# Engineering an antibody Fv against a BolA-like protein

Target, a BolA-like protein: MSTDASAPEEDTVMSTIEKKITSELKPVKLEVIPAYGDPNGSHVTINVVSQAFEGKRAVQRQQMVYKVIWEEMQGAIHAVDQMKCQTPAEAGM

Starting Fv: VH: EVQLVESGGGLVQPGGSLRLSCAASGYSMLFHLLHWVRQAPGKGLEWIGGIFPLIDKTIFSPKFKGRFTISADTSKNTAYLQMNSLRAEDTAVYYCARAKFYAAFSYWGQGTLVTVSS VL: DIQMTQSPSSLSASVGDRVTITCRASSSKVSYGIHWYQQKPGKAPKLLIYSANTLYSGVPSRFSGSRSGTDFTLTISSLQPEDFATYYCQQGNGKYRLYTFGQGTKVEIK

Antibody residues are marked HC (heavy chain) or LC (light chain), and unmarked residues belong to the target. Numbering is sequential along each chain.

The site combines a helical surface, which displays Gln62, Gln63, Tyr66, Lys67, Trp70, Met73 and Gln74, with a loop carrying Gly75, Ala76 and His78. In the starting Fv, CDR-H1 and CDR-H2 lay mostly hydrophobic side chains on the helical surface. CDR-H3 meets the loop and the stretch from Asp38 to His43, while the light chain touches Gln74 and Ala76.

All structures and binding effects described here are computed, not measured. Each variant is built on and compared with the template, the best design so far.

## 1. HC L54E/A104Q

The HC L54E/A104Q variant is predicted to bind far less tightly than the template. HC Leu54 lies against Gln62, Gln63 and Tyr66, whereas HC Ala104 makes no consistent contact. The variant cannot be placed reliably on the target. Burying a charge in place of leucine is a plausible cause, but the two substitutions are not tested separately.

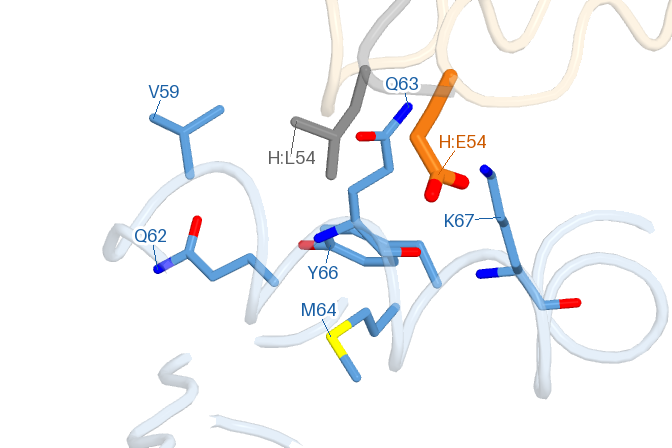
HC L54E near Gln62, Gln63 and Tyr66, with the old side chain gray, the new one orange and target residues blue. Only one of the repeated predictions is pictured each time, with dashes for its possible hydrogen bonds; the text goes by what most predictions agree on, which may be fewer bonds.

## 2. HC A103Y

The HC A103Y substitution compromises predicted affinity. The alanine rests on Gly75, and their backbones share a hydrogen bond. Tyrosine instead bonds to the backbones of Met73 and Ile77 and leans on His78, while its CDR-H3 neighbours lose contacts with Ser42, His43 and His78. Accommodating the ring appears to cost more than the new bonds return.

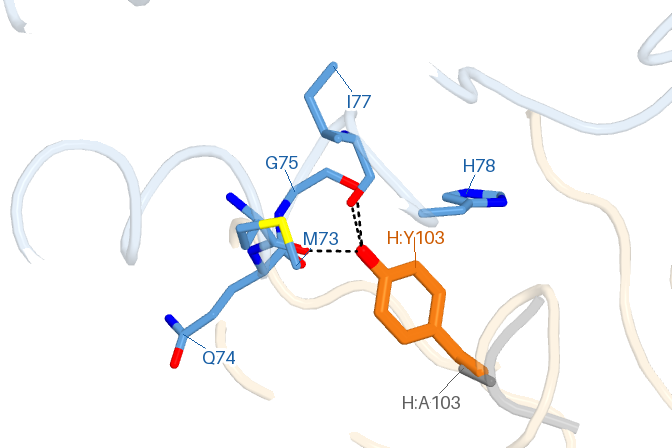
HC A103Y beside Met73, Gly75, Ile77 and His78, with the old binder laid onto the new pose.

## 3. HC I55W

According to the model, HC I55W likely diminishes binding. Isoleucine fits among Gln63, Tyr66, Lys67 and Trp70. Tryptophan gives up Gln63, and elsewhere HC Leu33 leaves Met73 and HC Tyr102 loses its hydrogen bond to Asp38. Both side chains are hydrophobic, so shape probably makes the difference.

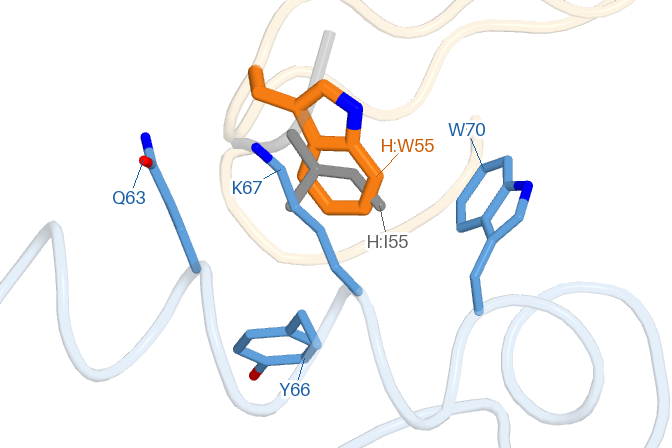
HC I55W among Gln63, Tyr66, Lys67 and Trp70.

## 4. LC Y32Q

The LC Y32Q variant is computed to bind about as strongly as the template, which stays unchanged. The CDR-L1 tyrosine touches Ala76, but glutamine finds no lasting partner. Heavy-chain contacts with His43, Met73 and His78 also lapse, suggesting that these interactions contribute little in this pose.

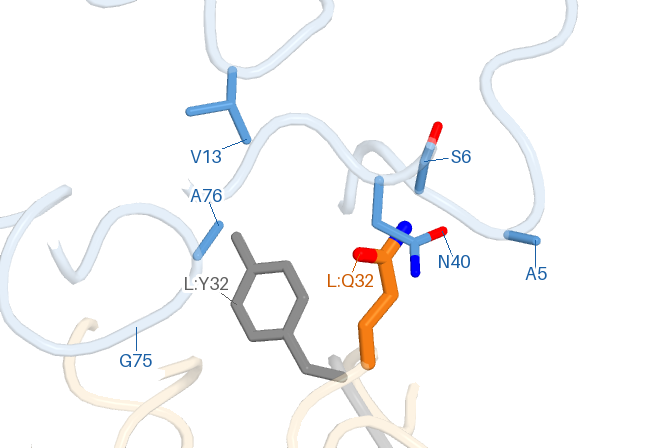
LC Y32Q with Asn40, Gly75 and Ala76.

## 5. HC F52Q

Following HC F52Q, predicted affinity decreases. The CDR-H2 phenylalanine spans Tyr66, Trp70 and Met73, whereas glutamine reaches only Trp70. HC Leu33 also parts from Met73. A patch of aromatic rings and methionine presumably suits a broad nonpolar ring better than a polar amide.

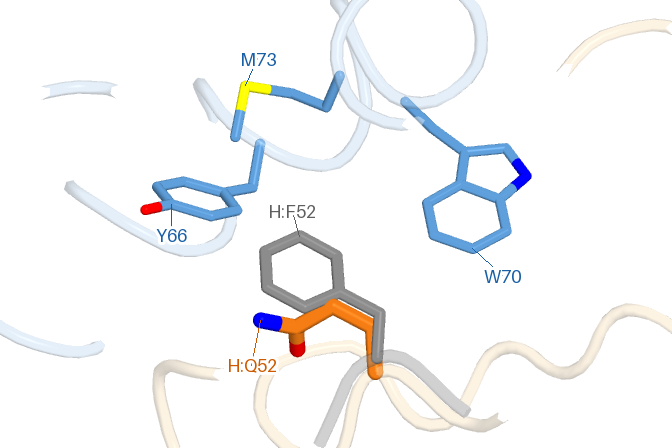
HC F52Q facing Tyr66, Trp70 and Met73.

## 6. HC A99L/F101T

The HC A99L/F101T variant is expected to bind about as tightly as the template and is not adopted. In CDR-H3, HC Ala99 meets His78, and HC Phe101 meets Ser42 and His43. Their replacements only graze those residues, while LC Tyr32 gains contact with Asn40. Either the weakened contacts matter little or the changes offset one another.

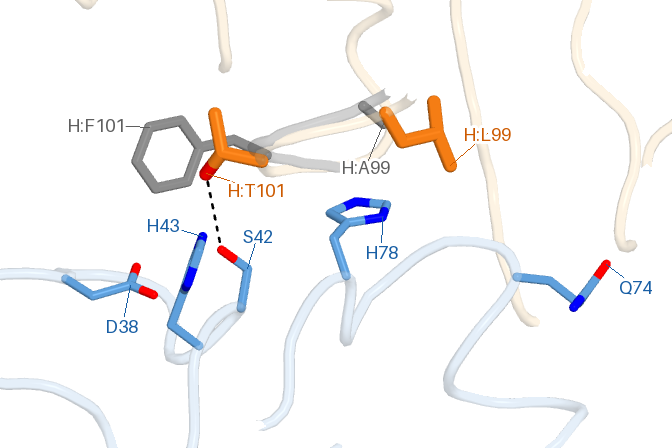
HC A99L/F101T near Ser42, His43 and His78.

## 7. HC I55N

The HC I55N substitution severely compromises predicted affinity, and no dependable model of the complex emerges. Asparagine is close to isoleucine in size, but its amide needs water or other hydrogen-bond partners. It is probably a poor replacement for hydrocarbon lying against the rings of Tyr66 and Trp70.

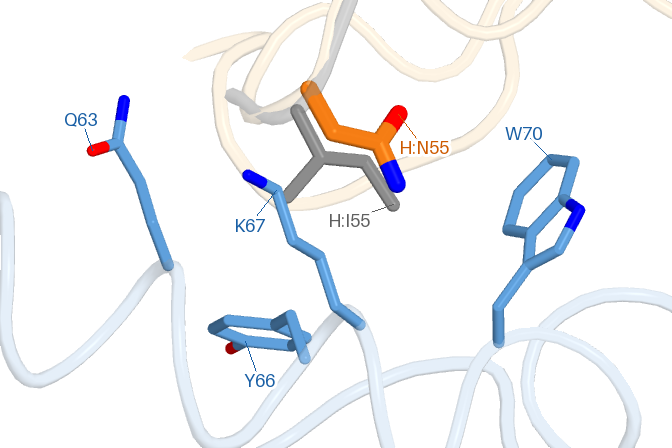
HC I55N laid onto the template's pose, with Gln63, Tyr66, Lys67 and Trp70.

## 8. HC L54F

The model indicates that HC L54F likely enhances binding, and this variant becomes the template. Phenylalanine keeps leucine's contacts with Gln62, Gln63 and Tyr66, preserves the backbone hydrogen bond to Gln63, and also reaches Val59.

The pose shifts as well. HC Tyr102 and LC Tyr32 settle on Gly75, and the HC Ala103 backbone bonds to that of Gln74, while HC Leu33, HC Ile59 and HC Ala99 release Met73, Gln74 and His78, respectively. The gain may reflect both wider nonpolar coverage and this new seating.

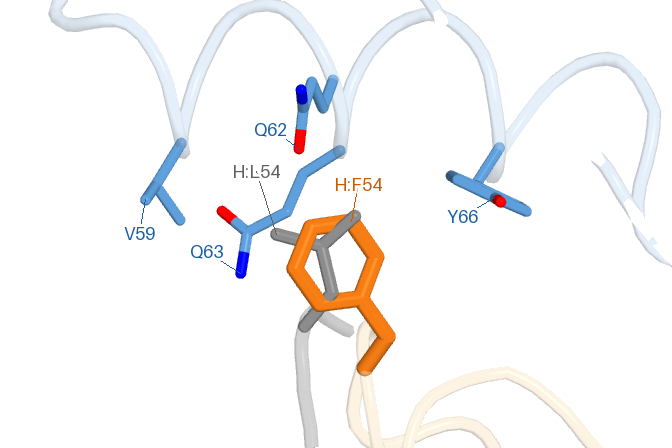
HC L54F beside Val59, Gln62, Gln63 and Tyr66.

## 9. HC F31G

The HC F31G variant is computed to bind less strongly than the template. The CDR-H1 phenylalanine lies against Tyr66, whereas glycine only brushes Met73. The pose moves, restoring some starting contacts and surrendering those just gained at Gln74 and Gly75. The ring may help hold the Fv in position, and glycine may also loosen the loop.

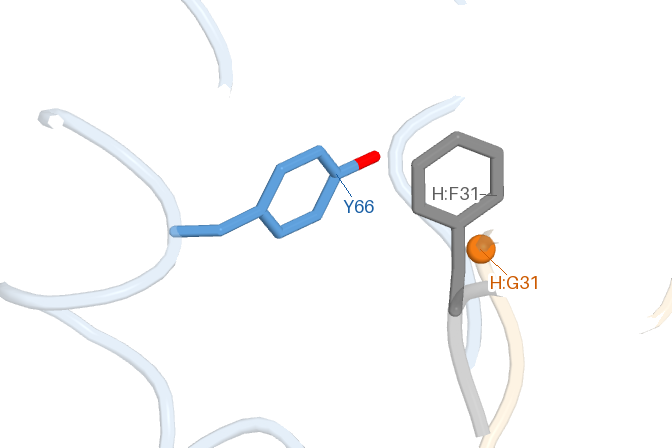
HC F31G next to Tyr66.

## 10. HC I55Y

With HC I55Y, predicted affinity decreases sharply. The variant has no reliable pose, so its contacts cannot be compared with those of isoleucine. Taken with tryptophan and asparagine, the result suggests that the space beside Tyr66, Lys67 and Trp70 needs a side chain that is both compact and nonpolar.

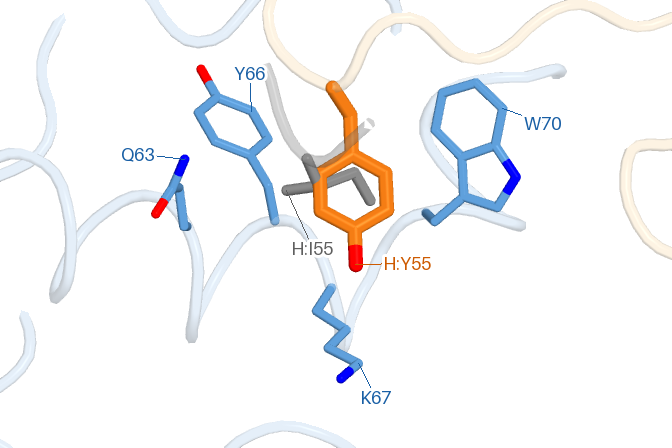
HC I55Y with Gln63, Tyr66, Lys67 and Trp70.

## 11. LC Y32L

The LC Y32L variant is predicted to bind less tightly than the template. Tyrosine and leucine both rest on Gly75, so the contacts do not explain the loss. Glutamine is tolerated here in variant 4, but that template sits differently, and tolerance need not transfer between poses.

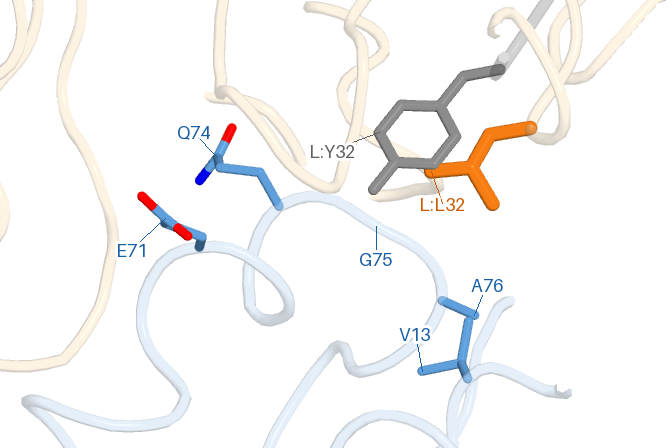
LC Y32L near Gln74, Gly75 and Ala76.

## 12. HC F54I/I55Y

The HC F54I/I55Y pair greatly compromises predicted affinity. The template residues together cover the helical surface from Val59 to Trp70, and their replacements yield no trustworthy pose. Because HC I55Y alone causes a large loss, the effect of isoleucine at HC position 54 remains unknown.

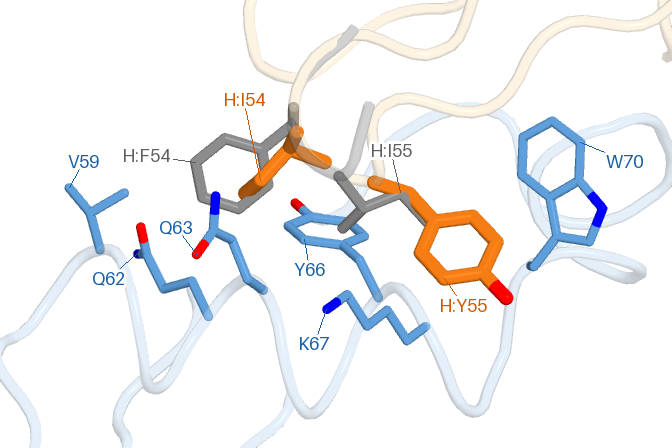
HC F54I/I55Y with Val59, Gln63, Tyr66 and Trp70.

## 13. HC K100T

By the model's account, HC K100T likely has little effect on binding, and the template keeps its lysine. That side chain touches His78, whereas threonine merely skims Gln74. As in variant 6, contact with His78 appears dispensable.

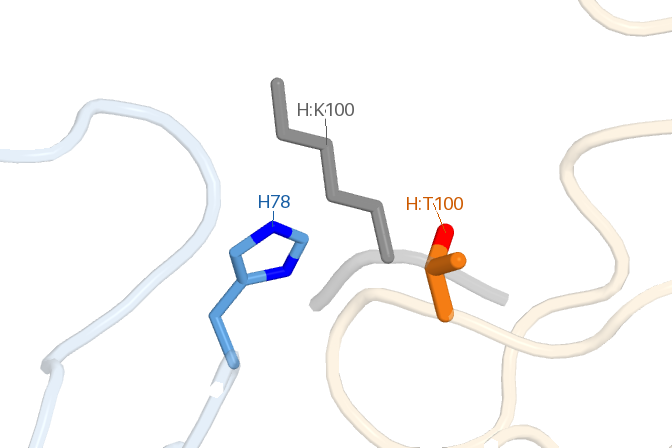
HC K100T beside His78.

## 14. LC G94L/R97H

The LC G94L/R97H variant is computed to bind more strongly, and both CDR-L3 substitutions enter the template. LC Gly94 scarcely reaches Glu71, while leucine lies against Gln74. At LC position 97, histidine keeps arginine's contact with Trp70 but replaces its salt bridge to Glu71 with a hydrogen bond. Added packing may outweigh the lost ion pair, although neither substitution can be credited alone.

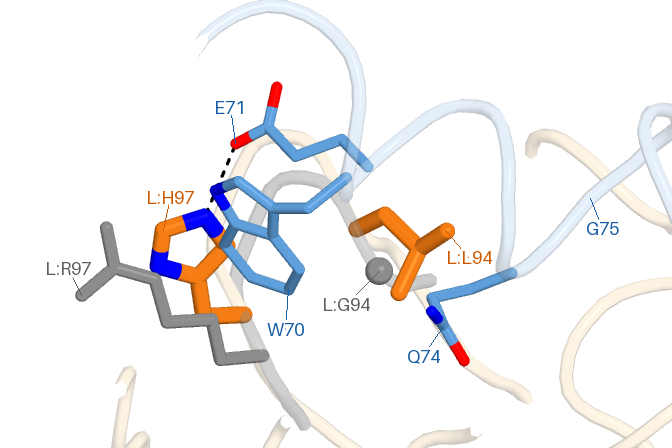
LC G94L/R97H near Trp70, Glu71 and Gln74.

## 15. LC G92F

Following LC G92F, predicted affinity increases, and the substitution is carried forward. Glycine makes no consistent contact, whereas phenylalanine lies against Gln74 with the other contacts intact. The ring probably fills unused space. Although glutamine is polar, its methylene groups and flat amide offer a surface for packing.

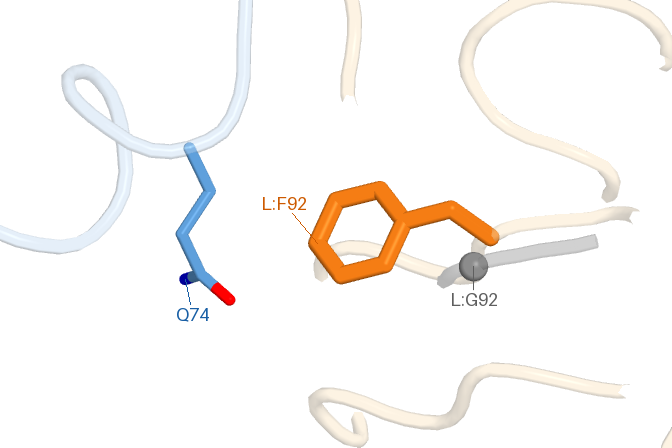
LC G92F beside Gln74.

## 16. HC K57E/A103K

The HC K57E/A103K variant is predicted to bind far less tightly than the template. HC position 57 still touches Trp70 despite the charge reversal. Lysine at HC position 103 trades alanine's backbone bond with Gln74 for bonds to the Met73 and Gly75 backbones. Although HC Ile59 and LC Phe92 gain contacts, HC Tyr102 loses its bond to Gly75 and its contact with Ala76, and LC Tyr32 leaves Gly75. Crowding would fit variant 2, but the charge reversal may also contribute.

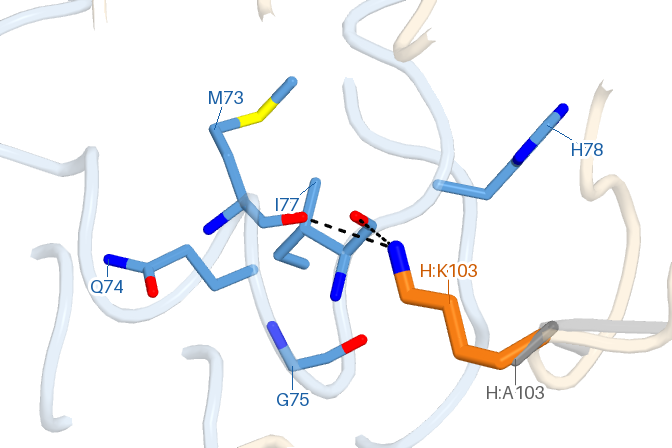
HC A103K near Met73, Gln74 and Gly75, with the old binder laid onto the new pose.

## The resulting design

The best design is variant 15, which combines HC L54F with LC G92F/G94L/R97H and is predicted, with a confidently modelled interface, to bind far more tightly than the starting Fv.

Final Fv: VH: EVQLVESGGGLVQPGGSLRLSCAASGYSMLFHLLHWVRQAPGKGLEWIGGIFPFIDKTIFSPKFKGRFTISADTSKNTAYLQMNSLRAEDTAVYYCARAKFYAAFSYWGQGTLVTVSS VL: DIQMTQSPSSLSASVGDRVTITCRASSSKVSYGIHWYQQKPGKAPKLLIYSANTLYSGVPSRFSGSRSGTDFTLTISSLQPEDFATYYCQQFNLKYHLYTFGQGTKVEIK

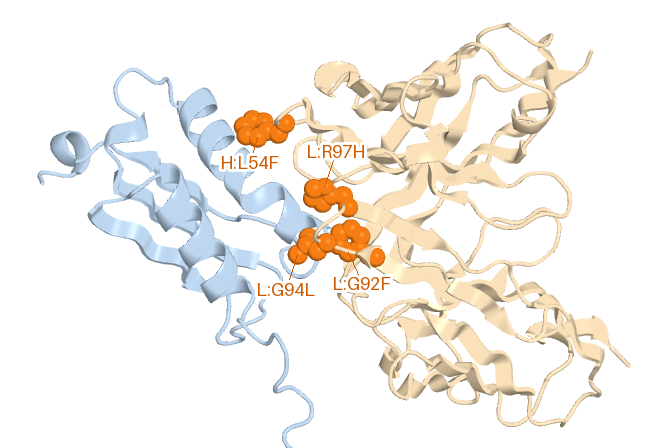
The final complex, with the target pale blue, the binder pale orange and side chains that differ from the start shown as orange spheres.

## What this target wants from a binder

The predictions favor hydrophobic coverage of the helical surface around Tyr66 and Trp70. Phenylalanine suits HC positions 31, 52 and 54, while HC position 55 prefers compact isoleucine to every replacement tried.

Around Gln74 and Gly75, they favor a small HC Ala103, backbone hydrogen bonds from CDR-H3, and LC Tyr32 over leucine. CDR-L3 extends the interface with an aromatic ring at LC position 92 and with the LC Leu94/His97 pair, both of which meet Glu71 in the final model. HC positions 99 to 101 appear more forgiving.

The changes to avoid are polar side chains in the hydrophobic core of CDR-H2, rings at HC position 55, glycine at HC position 31, and bulk at HC position 103, even when it brings new hydrogen bonds.